Scientist: How does a pair of helices grip the face of a β-sheet, where greasy and aromatic side chains lie among polar ones and the neighbouring loops carry charges? That is the problem posed by this pyridoxamine 5'-phosphate oxidase family protein from a Chitinophagaceae bacterium.

The target sequence is: MPAIKSNPVRGSLNSMRDMILSSATPLFTSSLTKRPVPMKPHGDSLVEPDGSILFFVDGCVLSRVDGRTHRAQLFYANGRETSYLSVTGNVELVNDPDTIRGCRNRQTVAGAIADTDVLVKVTPVTAFCWNTRTGELVPLIKPAG

The starting minibinder, 63 residues long, is: MSKETAEEIKERRKNEFLAEMAPIAKSYKRFKKNGGNPDDFADEFSKSVKKFIKATEKYEKSL

Predicted structure:
């Protein structure tokens, strides 16, 4: 079942976006870093209609950048910490100046993004929401095939 | 004795994934308590994340 042709979880992308945007303390890990590092995005995270997640991070947490696509794991919690979102995806640094400028211009707080911050884009492959009260695990994005 | 069905494998992988989400949720809470500084528990955090990544990959393959 191709994920692109059949997206039976369209409303689930909205749910994923809402949880990402409301989470204060994401955990981000990737082969881009030597150690898993919980990340707070600097400034606002952006979630595109296709589910791609863009956020700025301190460039100092990236120990090596080679321009290749790497695997990322993201973990979010709602404000009450009763639901958790796990996102697995492909991560890349964004080098396109127009994209970087657009993301900087959409920040709500002036000066939130330092010159040394780098823009990261995660393209989700899977996403699951876990409700700790019910034990329910709800897939929001399923991998192709 | 008997071979696991595809649905039984999926259910087992789901339960393994959930078993690894709980320690990550605990690590999230400690990260918040430490003001977002993972260095205070870096070795245990790294081990938990590695297990979580592996469980995630196994569950993805069962879907």
């Amino acid at each position: 079942m191709p994920a692109i042709k059949s997206n039976p979880v369209r409303g689930s992308l909205n749910s994923m976006r809402d949880m990402i945007l409301s989470s204060a303390t994401p955990l981000f890990t990737s082969s881009l870093t030597k150690r898993p590092v919980p990340m707070k995005p600097h400034g606002d995270s952006l979630v595109e209609p296709d589910g791609s997640i863009l956020f700025f991070v301190d460039g100092c947490v990236l120990s090596r950048v080679d321009g290749r696509t790497h695997r990322a794991q993201l973990f979010y919690a709602n404000g009450r910490e009763t639901s958790y979102l796990s996102v697995t995806g492909n991560v890349e640094l964004v080098n396109d100046p127009d994209t970087i400028r657009g993301c900087r211009n959409r920040q709500t707080v002036a000066g939130a993004i330092a010159d040394t911050d780098v823009l990261v884009k995660v393209t989700p492959v899977t996403a699951f929401c876990w409700n700790t009260r019910t034990g329910e695990l709800v897939p929001l994005i399923k991998p192709a095939g | 004795m008997s071979k696991e069905t595809a649905e039984e494998i999926k259910e087992r992988r789901k339960n393994e994934f959930l078993a690894e989400m709980a320690p990550i949720a605990k690590s999230y809470k400690r990260f918040k308590k430490n003001g977002g500084n993972p260095d205070d528990f870096a070795d245990e955090f790294s081990k938990s994340v590695k297990k979580f990544i592996k469980a995630t990959e196994k569950y993805e393959k069962s879907l």

Colleague: All the structures and binding outcomes here are computed predictions, not measurements. Each mutant is built on the current lead and compared with it.

Scientist: How would you label Phe17Tyr with Lys32Arg, both in the binder's first helix?

Colleague: Neutral, by prediction. Tyr17 still rests on target Phe128 and Leu137 and adds a hydrogen bond to target Ser86. Arg32 keeps the salt bridge to target Glu81 but leaves target Thr25. Both largely preserve the old chemistry, and the starting design remains the current lead.

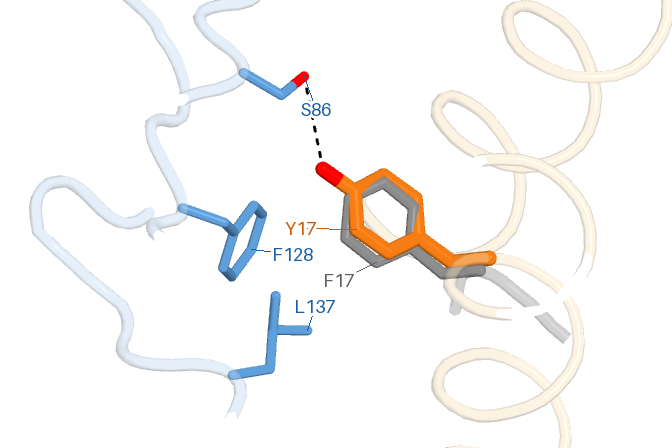
Phe17Tyr is shown with the old side chain in gray, the new one in orange, and target Ser86, Phe128 and Leu137 in blue. In every panel, a dashed line is a polar contact in that particular model; some don't hold up in repeat predictions, and the text doesn't count them.

Scientist: Does Phe17Tyr alone improve the fit?

Colleague: No, predicted binding is about the same. The ring keeps its partners, but the hydrogen bond to target Ser86 is absent, suggesting that the hydroxyl offers nothing dependable.

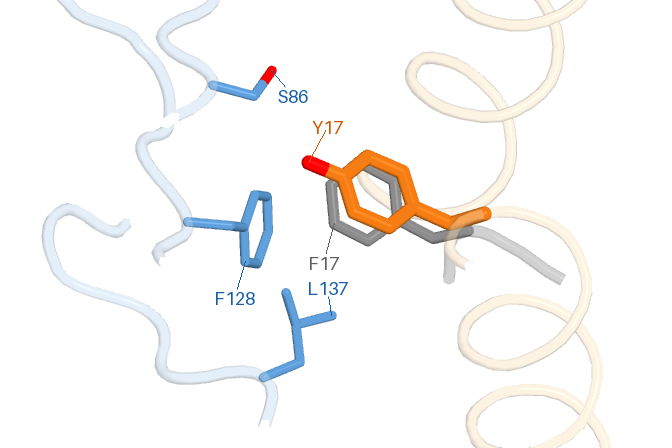
Phe17Tyr is shown beside target Ser86, Phe128 and Leu137.

Scientist: Does Thr56Tyr, in the second helix, leave affinity intact?

Colleague: No, predicted affinity drops. Threonine only grazes target Gln73 and Thr88, and with tyrosine the binder cannot be placed reliably. There may be too little room for a ring.

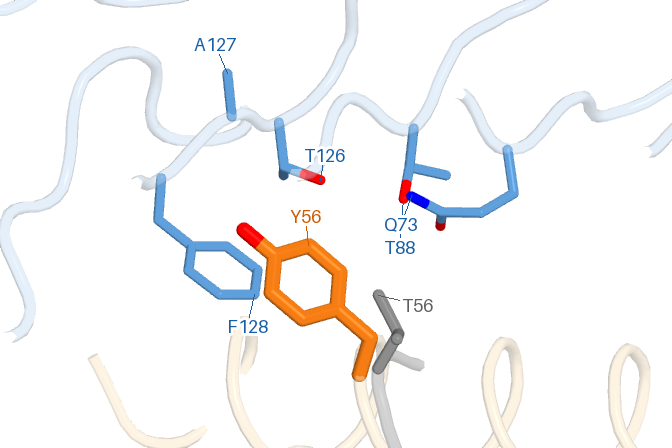
Thr56Tyr is shown with target Gln73, Thr88, Thr126 and Phe128.

Scientist: Should I prioritize Asp39Glu?

Colleague: There is no particular reason to, as modelled binding hardly moves. Aspartate, early in the second helix, has no lasting partner, while the longer glutamate forms a salt bridge with target Arg35. Packing lost at binder Met21, Tyr59 and Leu63 may offset that.

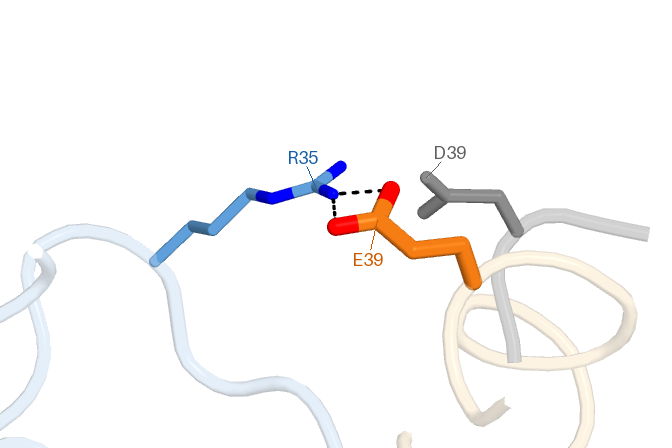
Asp39Glu is shown with target Arg35.

Scientist: Is Ser46Leu beneficial, detrimental or neutral?

Colleague: Detrimental, in the prediction. The small serine in the second helix lies against target Pro36, and the mutant has no trustworthy bound arrangement. Leucine perhaps crowds that loop.

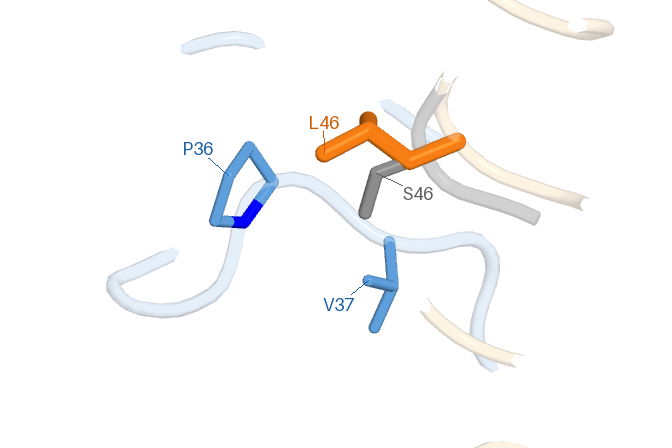
Ser46Leu is shown beside target Pro36 and Val37.

Scientist: Does Ala42Asp, one turn earlier, improve complementarity?

Colleague: No, computed binding is essentially unchanged. Alanine just brushes target Arg35, and aspartate finds no stable contact despite their opposite charges. Some packing elsewhere disappears without evident cost.

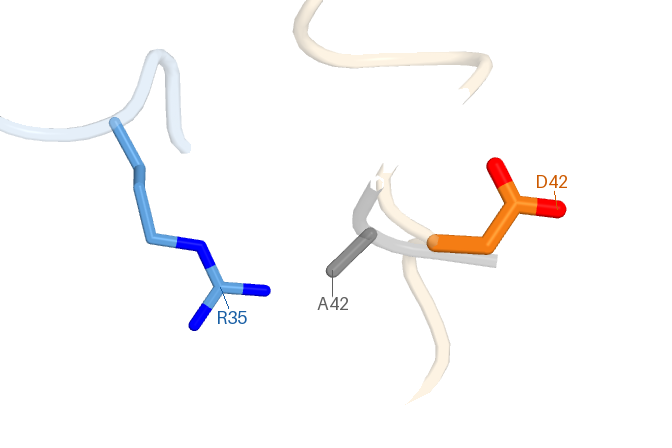
Ala42Asp is shown with target Arg35.

Scientist: Does affinity stay the same with Lys32Arg and Ala42Ile together?

Colleague: No, predicted affinity actually increases, and this mutant becomes the current lead. Ile42 reaches target Leu27 and Pro38, a hydrophobic patch that alanine misses. Arg32 retains the bridge to target Glu81, and binder Thr56 gains a hydrogen bond to target Gln73. The new packing is a plausible cause, but neither replacement appears alone.

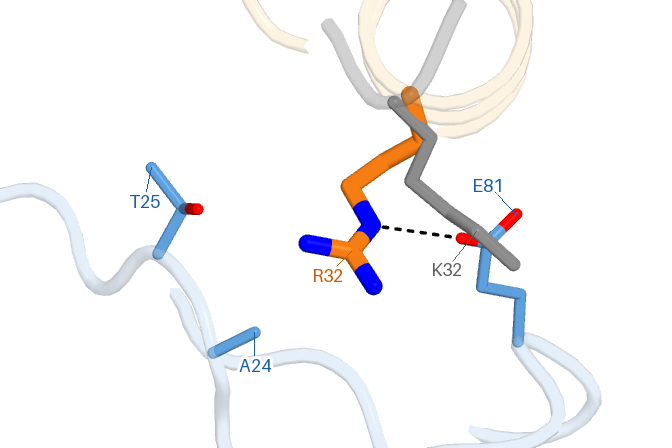
Lys32Arg is shown with target Ala24, Thr25 and Glu81, the old binder laid onto the new pose.

Scientist: Does Val49Phe deserve priority?

Colleague: Yes, predicted binding rises, and it joins the current lead. Midway along the second helix, valine touches target Thr29 and Pro36. Phenylalanine keeps Thr29 and exchanges Pro36 for the target's Leu27, Pro38 and Phe75. Its ring probably fills hydrophobic space beyond valine's reach.

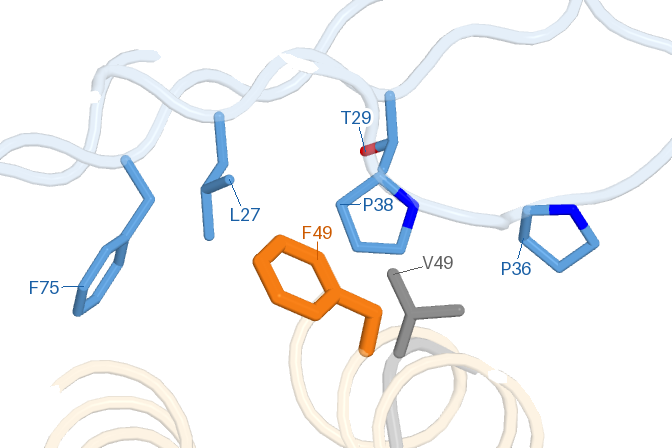
Val49Phe is shown among target Leu27, Thr29, Pro36, Pro38 and Phe75.

Scientist: Which label suits Glu60Asp?

Colleague: Strongly detrimental, as modelled. Near the end of the second helix, glutamate hydrogen-bonds to target Thr88 and Thr126. With aspartate, no convincing complex emerges. The charge is the same, so the shorter reach is the likely problem.

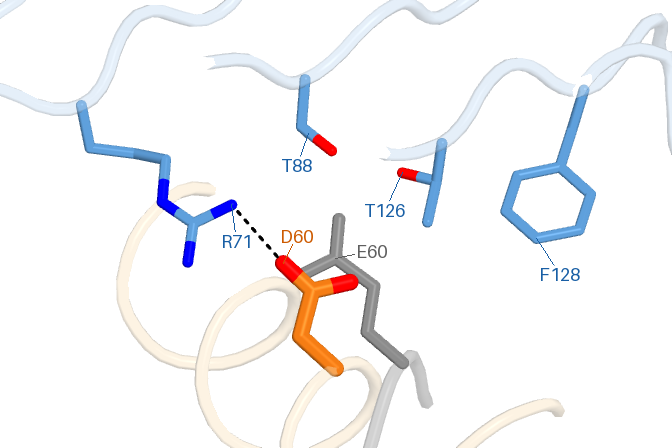
Glu60Asp is shown with target Arg71, Thr88, Thr126 and Phe128.

Scientist: Does Phe49Ile make a better match to the target?

Colleague: No, predicted binding worsens. Isoleucine holds only target Thr29, giving up the target's Leu27, Pro38 and Phe75. Like valine, it is hydrophobic and β-branched, so the ring's size and shape seem to matter beyond greasiness.

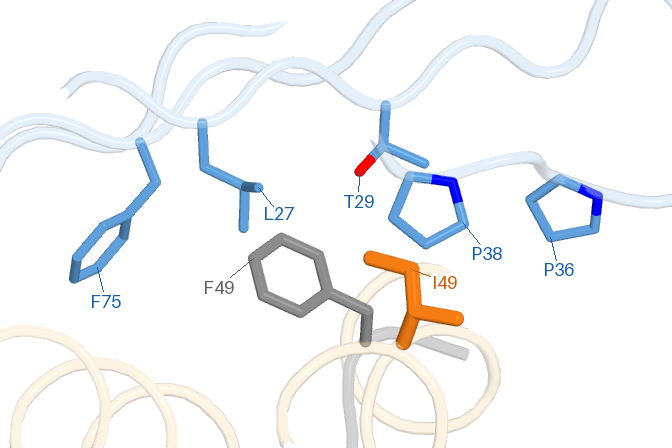
Phe49Ile is shown among target Leu27, Thr29, Pro38 and Phe75.

Scientist: Is affinity preserved with Met21Leu and Tyr59Trp?

Colleague: No, it is predicted to fall sharply, and the binder's placement becomes uncertain. In the current lead, Met21 on the first helix nestles among target Phe75, Tyr84, Leu85, Ser86 and Trp130, while Tyr59 on the second covers target Phe128 and Leu137. Leucine's branching or tryptophan's bulk could disturb the fit, but their effects cannot be separated.

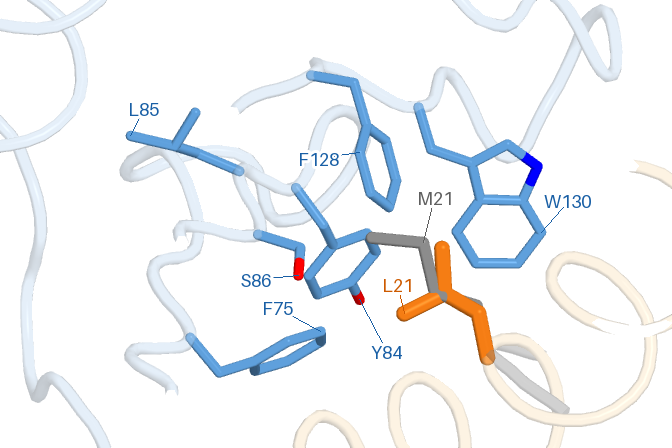
Met21Leu is shown with target Phe75, Tyr84, Leu85, Ser86 and Trp130.

Scientist: Should Ile24Leu with Lys29Arg, both in the first helix, be high on my list?

Colleague: No, expected binding falls. Leu24 meets target Phe75 as isoleucine does. Arg29 trades contact with target Glu81 for a hydrogen bond to target Tyr84, and binder Met21 loses target Ser86. These small shifts do not clearly explain the decline.

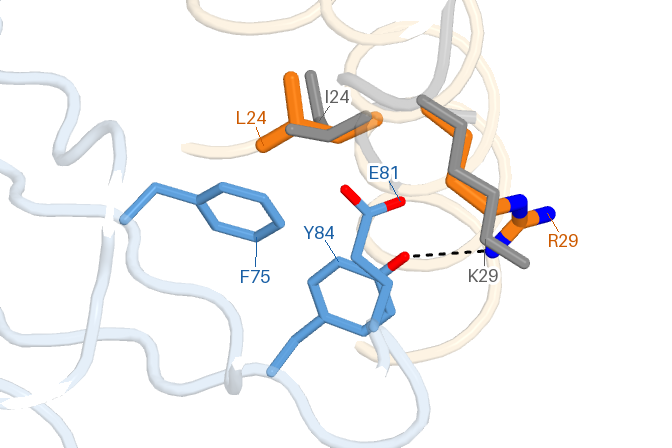
Lys29Arg and Ile24Leu are shown with target Phe75, Glu81 and Tyr84.

Scientist: How would you classify Phe17His with Ile53Asn?

Colleague: Highly detrimental in the prediction, with no dependable docking. Phe17 normally lies on target Phe128 and Leu137, and Ile53, in the second helix, on target Gln73. Both replacements put polar groups where nonpolar ones pack, which may make burial costly. Either or both could be responsible.

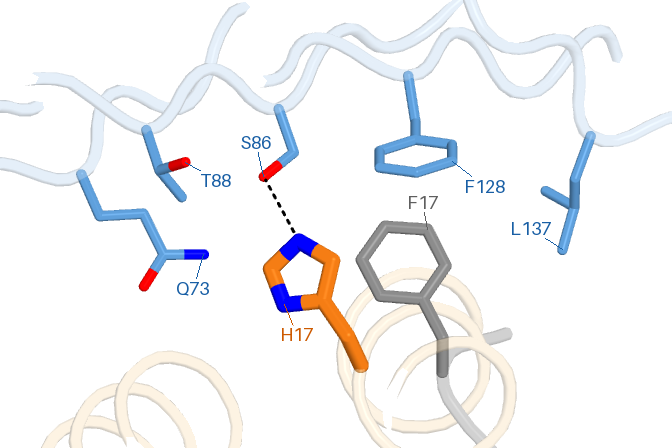
Phe17His is shown with target Gln73, Ser86, Phe128 and Leu137.

Scientist: Do Tyr28Phe and Glu57Arg improve the interface?

Colleague: No, modelled binding weakens. Without the hydroxyl, residue 28 in the first helix loses its hydrogen bond to the backbone of target Thr25 and its contact with target Glu81. In the second helix, Glu57 has no regular partner, whereas arginine brings positive charge near target Arg71. Either could hurt.

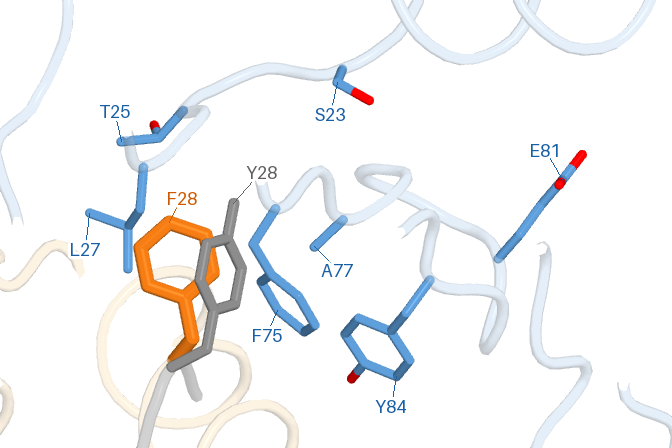
Tyr28Phe is shown with target Thr25, Leu27, Phe75, Ala77 and Glu81.

Scientist: Does Arg32Tyr leave affinity as it is?

Colleague: No, computed affinity drops steeply. Arginine hydrogen-bonds to target Thr25 and pairs with target Glu81. Tyrosine touches the target's Thr25, Pro26 and Lys40 and bonds to that proline's backbone, but cannot form the salt bridge. Since lysine also serves here, positive charge appears important.

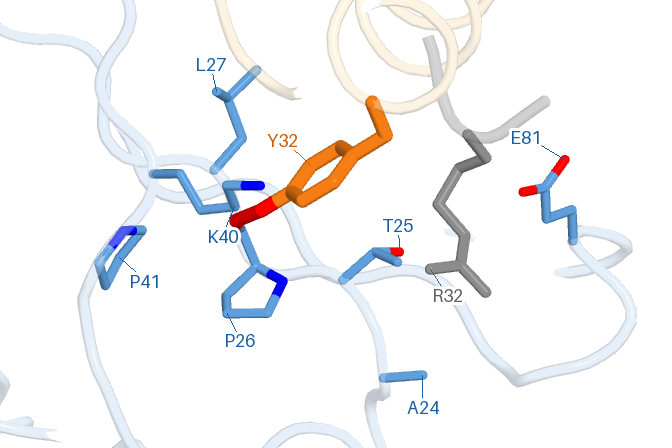
Arg32Tyr is shown with target Thr25, Pro26, Lys40 and Glu81.

Scientist: Would you prioritize Ala22Val with Tyr28Glu?

Colleague: No, predicted binding declines. Val22, in the first helix, keeps alanine's contact with target Trp130. Glu28 hydrogen-bonds to target Thr25 but loses target Leu27 and Glu81. A carboxylate probably suits target Phe75 and Ala77 less well than a ring does, though valine may contribute too.

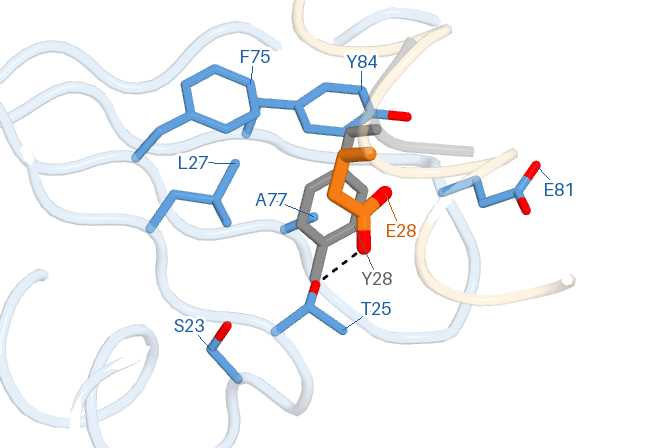
Tyr28Glu is shown with target Thr25, Leu27, Phe75, Ala77 and Glu81.

Scientist: What is the verdict on Pro38Leu with Ile53Leu in the binder's second helix?

Colleague: Beneficial, by prediction, and both enter the current lead. The binder's proline scarcely reaches the target's own Pro38, whereas Leu38 lies against target Met39 and Lys40. The backbone of binder Gly36 also gains a hydrogen bond to that lysine, and Leu53 keeps isoleucine's contact with target Gln73. A broader hold on the loop may explain the gain, though neither replacement is isolated.

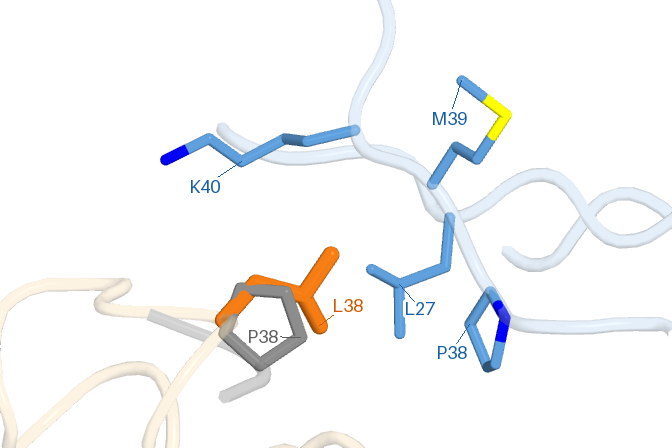
Binder Pro38Leu is shown with target Leu27, Pro38, Met39 and Lys40.

Scientist: Does Phe17Tyr improve complementarity in this background?

Colleague: No, predicted binding stays about level, so phenylalanine remains. Either ring sits on target Phe128 and Leu137. Elsewhere, binder Lys29 gains a salt bridge to target Glu81, while binder Met21 and Glu60 lose contacts with target Ser86 and Thr88, respectively.

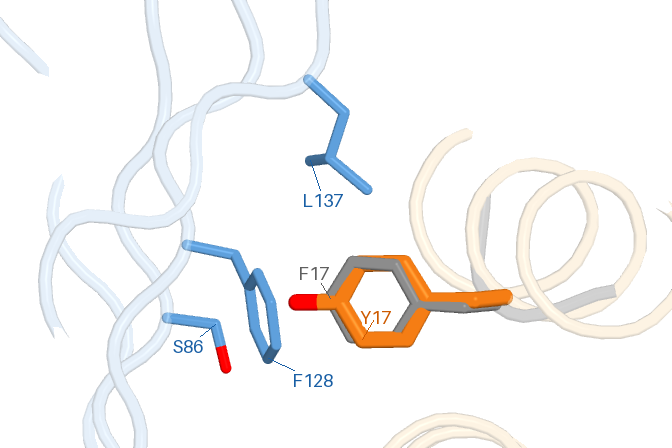
Phe17Tyr is shown next to target Ser86, Phe128 and Leu137.

Scientist: Which design is best overall?

Colleague: The one carrying Lys32Arg, Pro38Leu, Ala42Ile, Val49Phe and Ile53Leu. It is predicted to bind far better than the start, with a confidently modelled interface.

Its sequence is: MSKETAEEIKERRKNEFLAEMAPIAKSYKRFRKNGGNLDDFIDEFSKSFKKFLKATEKYEKSL

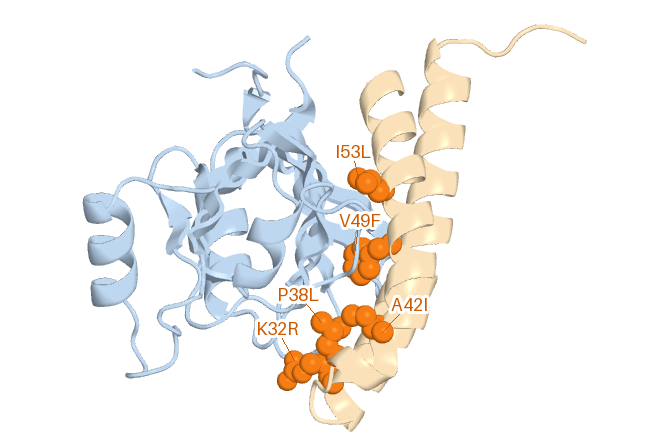
The final complex is shown with the target in pale blue, the binder in pale orange, and side chains that differ from the start as orange spheres.

Scientist: So what does this target want from a binder?

Colleague: The predictions favor hydrophobic coverage of target Leu27, Pro38 and Phe75, most clearly by phenylalanine at binder position 49. Binder Ile42 and Leu38 extend the packing along the adjoining loop, though each arrives with another replacement. Binder Met21 and the rings at 17 and 59 cover more of the sheet, and 17 accepts phenylalanine or tyrosine.

Around that core, they favor polar groups that reach their partners: a positive residue at binder position 32 for target Glu81, glutamate at 60 for target Thr88, Thr126 and Arg71, and probably tyrosine at 28 for the backbone of target Thr25. In the binder, they argue against bulky replacements at 46 and 56, a smaller branched residue at 49, a shorter acid at 60 and losing the charge at 32. Less certainly, they also disfavor making 17 and 53 strongly polar or placing positive charge beside target Arg71.